The target is an SCO family protein from Pelistega.

Target sequence: MMKRFVLWLGLFLCLNGSSYAKLHGSSIEGTSLGRAWTAINTKGQVLSAEQMRGKLSLYFFGFTQCPDVCPTTLLSLSEMLTLLDEGEREQVRVVLVSIDPERDTPEILKAYLANFGADFEGLTGSSAQIKQLATSFKVFYRKTPLKNGTYTMEHSANLFLLDKKGNAKLFYYGDVKPESLASDIKTLLND

Starting minibinder: SLELIIMLKIALKLRKKLKKKLKKLKKKLKKYYKIRKEYFKKSKDYKKIQRKIFETLVEIDATSNRIKMTEAFIKLVEKEIVEEMIEEANQ

Modelled complex:
Amino acid sequence: MMKRFVLWLGLFLCLNGSSYAKLHGSSIEGTSLGRAWTAINTKGQVLSAEQMRGKLSLYFFGFTQCPDVCPTTLLSLSEMLTLLDEGEREQVRVVLVSIDPERDTPEILKAYLANFGADFEGLTGSSAQIKQLATSFKVFYRKTPLKNGTYTMEHSANLFLLDKKGNAKLFYYGDVKPESLASDIKTLLND
Amino acid sequence: SLELIIMLKIALKLRKKLKKKLKKLKKKLKKYYKIRKEYFKKSKDYKKIQRKIFETLVEIDATSNRIKMTEAFIKLVEKEIVEEMIEEANQ
Repeated sequence: MMKRFVLWLGLFLCLNGSSYAKLHGSSIEGTSLGRAWTAINTKGQVLSAEQMRGKLSLYFFGFTQCPDVCPTTLLSLSEMLTLLDEGEREQVRVVLVSIDPERDTPEILKAYLANFGADFEGLTGSSAQIKQLATSFKVFYRKTPLKNGTYTMEHSANLFLLDKKGNAKLFYYGDVKPESLASDIKTLLND
Repeated sequence: SLELIIMLKIALKLRKKLKKKLKKLKKKLKKYYKIRKEYFKKSKDYKKIQRKIFETLVEIDATSNRIKMTEAFIKLVEKEIVEEMIEEANQ
């Protein structure tokens, strides 16, 4: 009796995907995005994807020498956090993943993030670690030389929201409104 | 039992449907990569096709995970059928 109920429940889960109330972000539920990687935080510590569990985690891929899109996005994310109450903010982590680890050392990334008025986390690492991390999110980036002998990075400005169990839930394009993002976070926290 | 056989038939049909969907998605992905080669980088059309490629990759990942989950369930049900047959033979 109990064993048969569990089997029927298992079949039901196989037949049906997850369905949530209408959200502003696009669903990435049921994917393995962001599930496995290692990186180095702003304290120089090695972190893995598993260590991010326990909070909703919002990932943004950028770099400190990005002239416009990255600082604009981070300010918008800081505004988004002001729309959450203190208890909600404690359950949410905002993470900048550097796609330019050669220039974005842990110390440089820490100093950069301090400018945005919120307690943002930063991830950097070896070029191989960051490539693997970005690949785990299906994020593409490339280095583009500049005339002055330096370079910039081309990348998508997508945002990714993972739940407290580390499961991928939503993605957003970089022009998402702070209010929409905060609304989705509140909905997922009440789930 | 008849109940377990019904569960197995449903799960096998689902696996076949999902594998067919995955094949179509992989074909669509190849088509989008081919189309992308025709666009100048940073153009409006290049951005649109990059979004389609990303969304297709997401759907492939999700479909692949559903296939794995369905195959794990099939194995569980098959094990239960065999265990029932052994129990009946021992009575």

Every structure and effect described here was predicted by computation, and none was measured.

The first step was L4H+F54M. Binder L4 had rested against target R4, and binder F54 against target K138, F160 and F171. There was reason to expect much weaker binding, so the starting design remained the parent. The variant could not be placed reliably on the target. Loss of a ring beside the target's phenylalanines was a plausible cause, though L4H could have contributed.

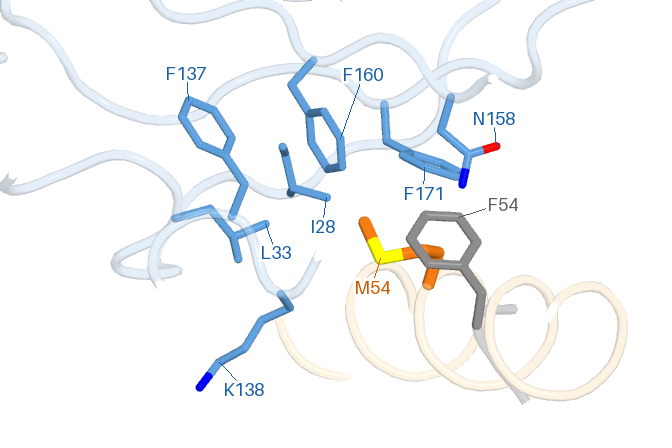
Binder F54M near target K138, F160 and F171, with the old side chain gray, the new one orange and target residues blue. In every panel, a dashed line is a polar contact in that particular model; only those that persist from model to model count as bonds in the text.

Next came A62K+F73M. Binder A62 had grazed target E29, G30 and T31, while F73 lay against target L7, G10, L11 and C14. Predicted affinity increased, and this became the parent. K62 settled against target T31, M73 kept the same neighbours, and binder K41 reached target R142. Lysine's longer reach may have helped, but the substitutions were not tested separately.

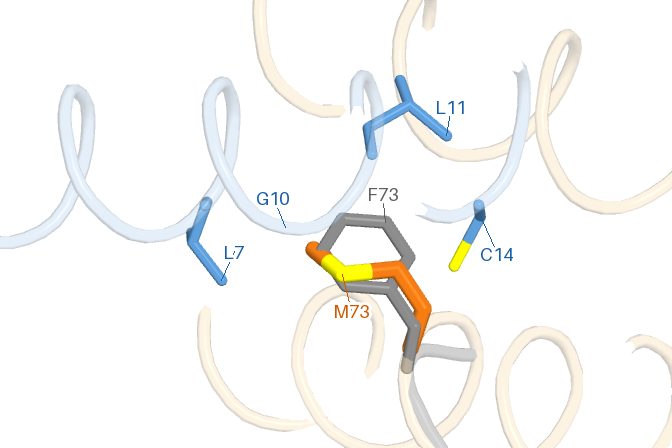
Binder F73M among target L7, G10, L11 and C14.

In L57R+N65G, binder L57 had leaned on target K138, and N65 had hydrogen-bonded to target S32 and the G30 backbone. Modelled affinity was greatly reduced, and no dependable placement emerged. Arginine would bring positive charge beside a lysine, while glycine would remove the bonding amide and loosen the helix, so either could have been responsible.

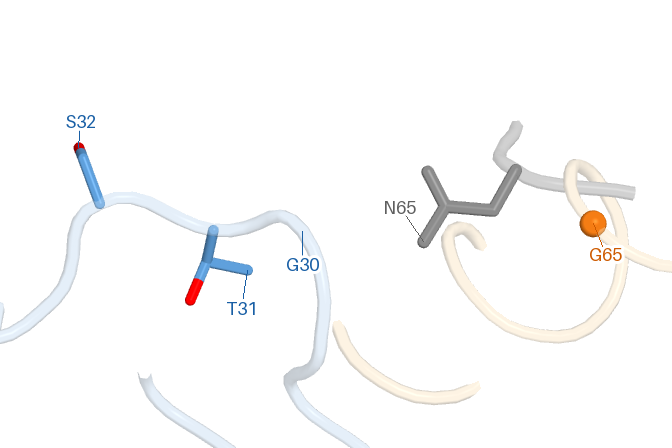
Binder N65G beside target G30, T31 and S32.

S1D+D61E changed a serine hydrogen-bonded to target R4, and an aspartate that touched target T31, bonded to the S32 backbone and formed a salt bridge with K138. Computed affinity went down. D1 paired with target R4 and E61 kept its salt bridge, but binder N65 lost its bond to target S32, and binder K42 lost target E154. The longer acid perhaps disturbed a closely fitted polar network.

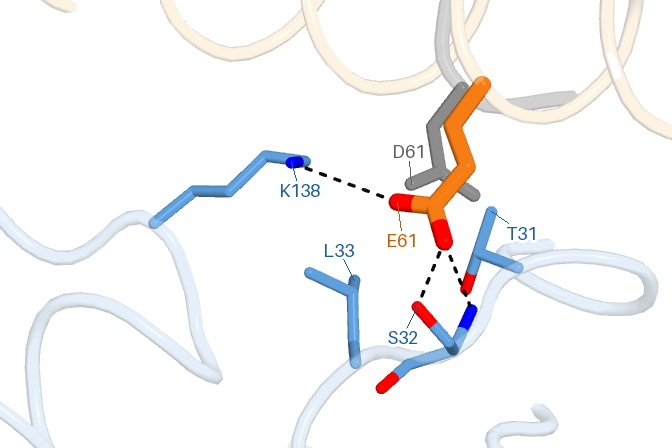
Binder D61E with target T31, S32, L33 and K138.

With L4Y+M69H, the outgoing residues had contacted target R4 and C14, respectively. Binding was expected to be neither stronger nor weaker, and the parent was kept. Y4 reached target L7 as well as R4, while H69 only brushed target C14. This suggested some latitude in contacts with the target's N-terminal segment.

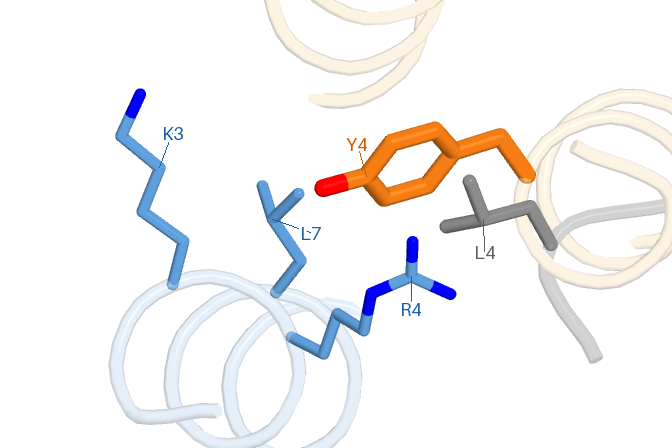
Binder L4Y near target K3, R4 and L7.

E3R+R66M followed. Binder E3 had made a salt bridge with target R4 and a hydrogen bond with W8, and binder R66 had bonded to the target's C14 backbone. The prediction was an increase in affinity, and both substitutions were carried forward. R3 found no lasting partner, M66 only skimmed target C14, and binder L4, M7 and I10 each lost contacts. These losses did not explain the gain, but implied that those N-terminal interactions were dispensable.

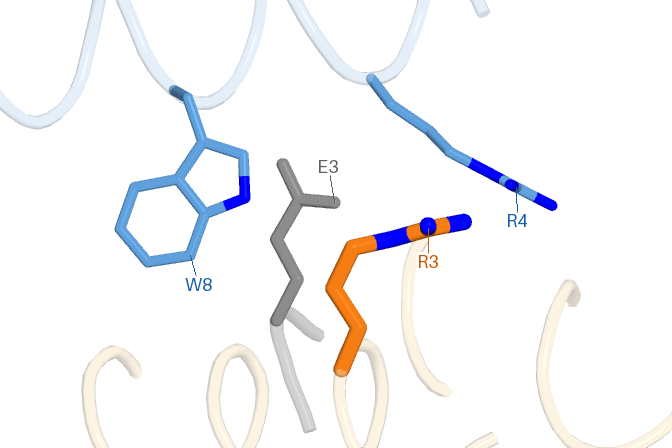
Binder E3R with target R4 and W8.

In R51Q+L76I, binder R51 had lain against target Y173, and L76 against target L7. Predicted affinity was essentially unchanged, and the parent stayed. Q51 still met the tyrosine, whereas I76 had no persistent contact. Apparently, lying against Y173 did not require a positive charge.

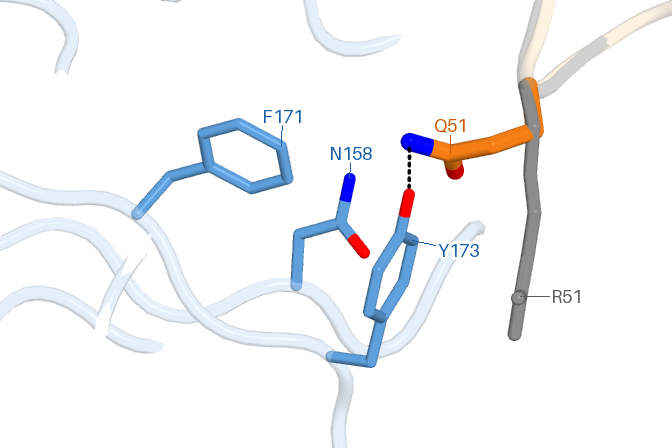
Binder R51Q near target N158, F171 and Y173.

A11L+K68E altered two binder positions that had no consistent contact with the target. Modelled affinity held steady, and the pair was not kept. Neither new side chain engaged the target, which probably explained why added bulk and a reversed charge mattered so little.

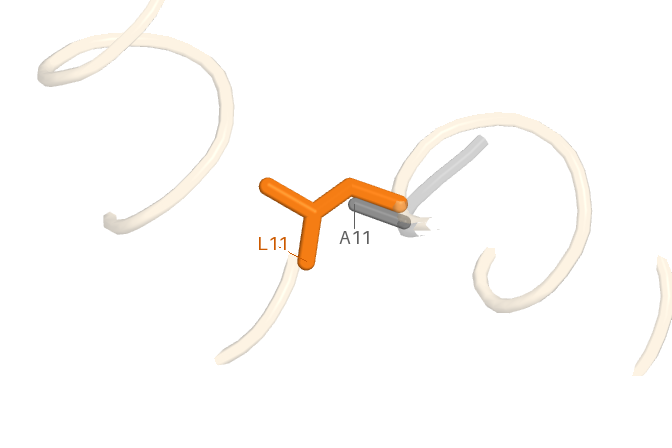
Binder A11L, with no target residue close enough to draw.

K42R+F54E replaced a lysine that by then only grazed target E154, and the phenylalanine set against target K138, F160 and F171. There was reason to expect far weaker binding, with no trustworthy arrangement of the complex. K42R preserved the charge, so a carboxylate facing aromatic rings seemed the likelier cause. That agreed with the F54M step, although neither step isolated position 54.

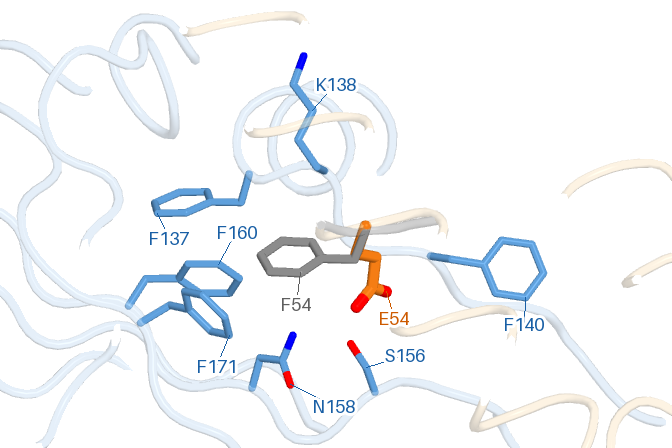
Binder F54E, laid onto the parent's pose, near target K138, F160 and F171.

In L14M+K62I, binder L14 had only light contact with target L11, as did K62 with target E29, G30 and T31. Affinity was predicted to decrease sharply. M14 held no stable contact, I62 pressed against target T31, and binder F54 gained target L33. A β-branched hydrophobe may suit this polar loop poorly, but the contacts did not account for so large a loss.

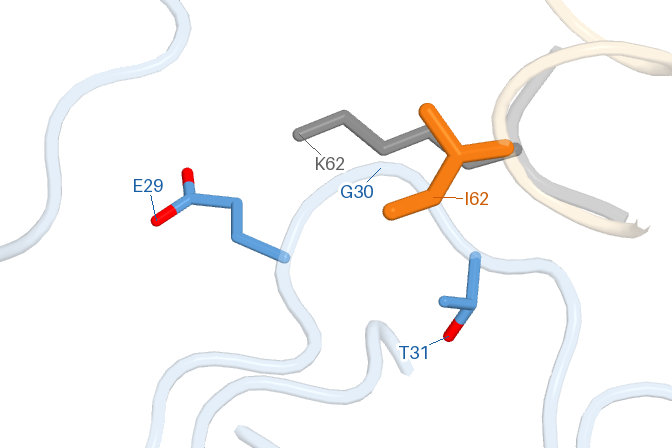
Binder K62I beside target E29, G30 and T31.

R51Q+K75E again changed the arginine against target Y173, now with a lysine that had no regular target partner. Computed affinity was about the same, leaving the parent in place. Q51 retained the tyrosine contact and E75 stayed unengaged, so neither positive charge appeared necessary.

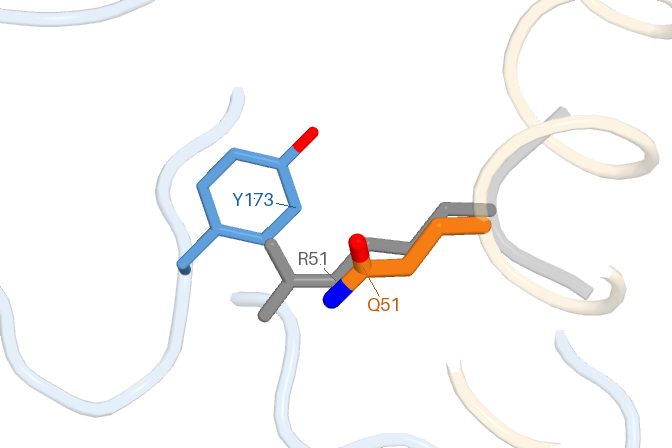
Binder R51Q beside target Y173.

R51Q+V82A changed that same neighbour of target Y173 together with a valine outside the interface. Predicted affinity went up, giving a new parent. Q51 stayed on the tyrosine and A82 remained uninvolved, but the binder shifted. Its R36 and F40 met target F140, F40 also met target R142, and its K41 moved away from that arginine. New packing and less charge repulsion could explain the gain. Since R51Q had been neutral in other pairs, V82A or the combination may have acted indirectly.

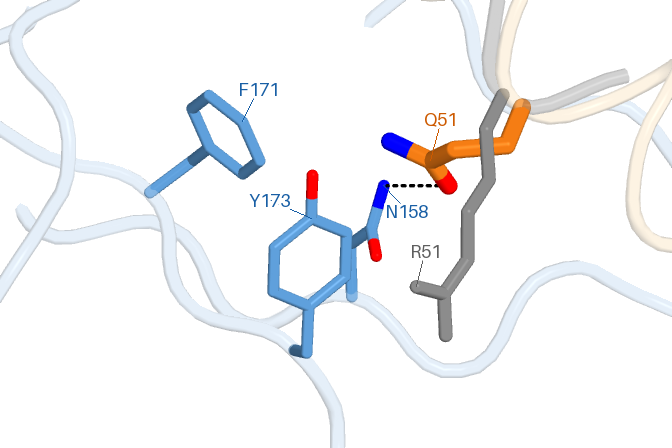
Binder R51Q with target N158, F171 and Y173.

D61R+N65V replaced the aspartate linking target S32 and K138, and the asparagine bonded to target G30 and S32. Much weaker binding was expected, and the variant had no credible docked position. Arginine would turn a salt bridge into repulsion, and valine's side chain cannot hydrogen-bond, so the pair probably dismantled the polar anchor.

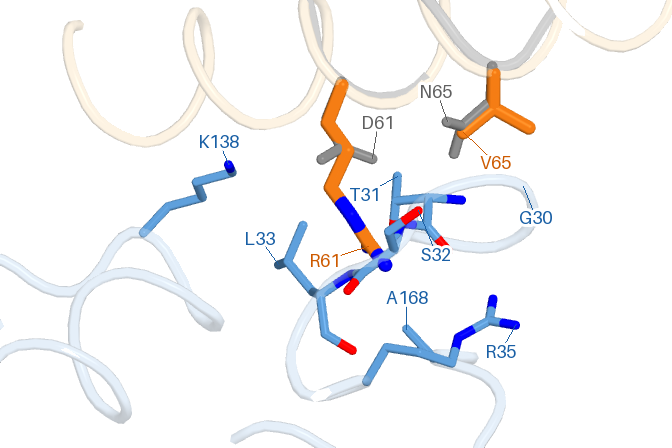
Binder D61R+N65V, laid onto the parent's pose, near target G30, T31, S32 and K138.

In F40H+V58L, binder F40 had rested on target F140 and R142, while V58 brushed target I28, T31 and L33. Modelled affinity decreased steeply. L58 made fuller contact with target I28, L33 and F171, but the binder moved. H40 disengaged, binder R36 and Y46 lost target F140, Y46 lost its bond to target E154, and binder K41 again approached target R142. Either the more polar ring or the bulkier leucine could have unseated this patch.

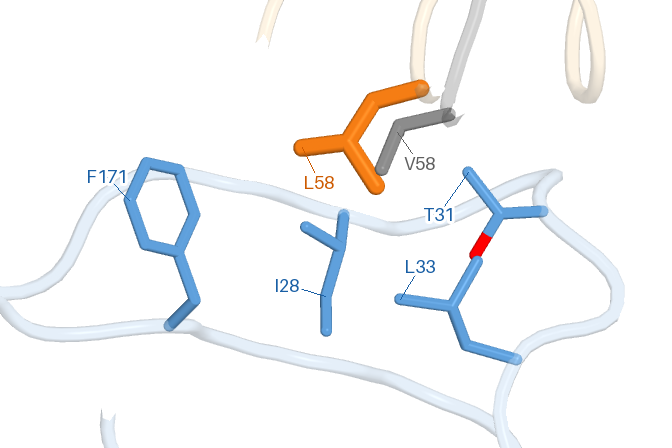
Binder V58L among target I28, T31, L33 and F171.

Y46S+K62Y changed a loop tyrosine that contacted target F140 and R142 and bonded to E154, along with the lysine skimming target E29, G30 and T31. Predicted affinity improved, and the variant became the parent. The pose shifted, S46 kept a hydrogen bond to target E154, and Y62 lay against target G30. A small hydroxyl side chain apparently sufficed at 46, while a flat ring may have suited the exposed backbone at glycine.

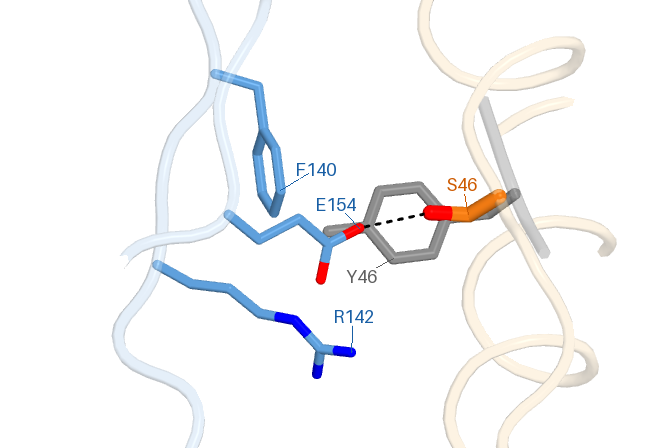
Binder Y46S near target F140, R142 and E154.

In Q50I+Y62E, binder Q50 had contacted target F140, and Y62 target G30. Computed affinity went down by a large margin. In a shifted pose, I50 still met target F140 and binder F54 gained target N158, but E62 made only glancing contact with the loop. Losing the ring and placing an acid near target E29 may have hurt, though Q50I could not be excluded.

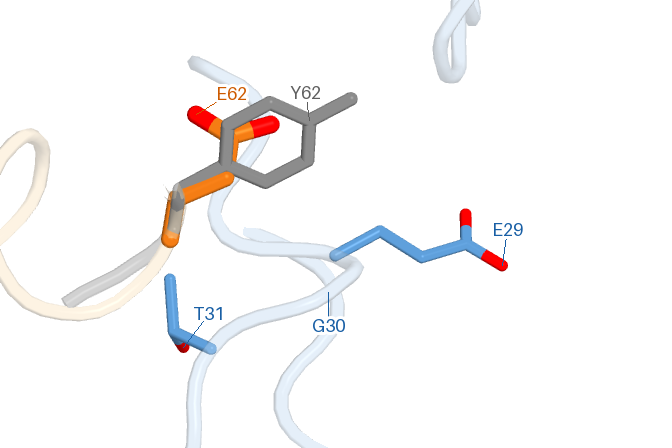
Binder Y62E near target E29, G30 and T31, with the old binder laid onto the new pose.

The best design was therefore the one produced by Y46S+K62Y. It carried E3R+Y46S+R51Q+A62Y+R66M+F73M+V82A relative to the start and was predicted to bind far better, with a confidently modelled interface.

Final sequence: SLRLIIMLKIALKLRKKLKKKLKKLKKKLKKYYKIRKEYFKKSKDSKKIQQKIFETLVEIDYTSNMIKMTEAMIKLVEKEIAEEMIEEANQ

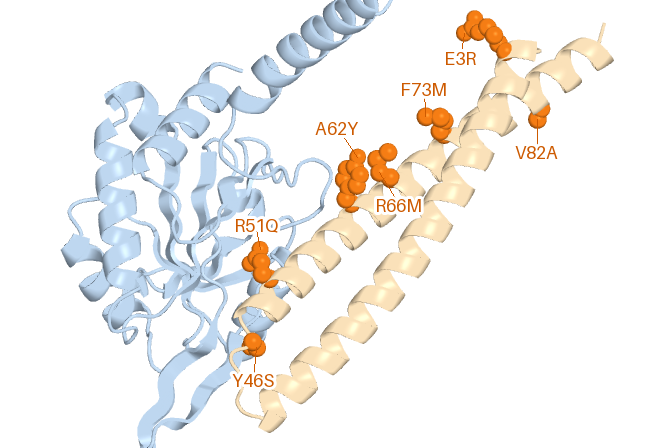
The final complex, with the target pale blue, the binder pale orange and side chains that differ from the start as orange spheres.

Taken together, and allowing for substitutions having come in pairs, the predictions favored an interface built around the binder's second helix. Its hydrophobic centre was a phenylalanine at 54 against target K138, F160 and F171, flanked by leucine at 57 on target K138 and a compact valine at 58 on target L33. Short polar side chains held the adjoining loop, with aspartate at 61 bonding to target S32 and K138, and asparagine at 65 to target G30 and S32. Tyrosine at 62 covered target G30, while binder Q51 and E55 hydrogen-bonded to target N158 and Y173, respectively. A second patch placed binder R36, F40 and Q50 around target F140, with a hydroxyl at 46 for target E154.

The predictions disfavored variants that removed the phenylalanines at binder 40 or 54, lengthened the acid or reversed its charge at 61, or lost the amide at 65. The same held for those with arginine at 57, leucine at 58, or isoleucine or glutamate at 62. They gave little reason to pursue the target's N-terminal segment, which was absent from the final interface.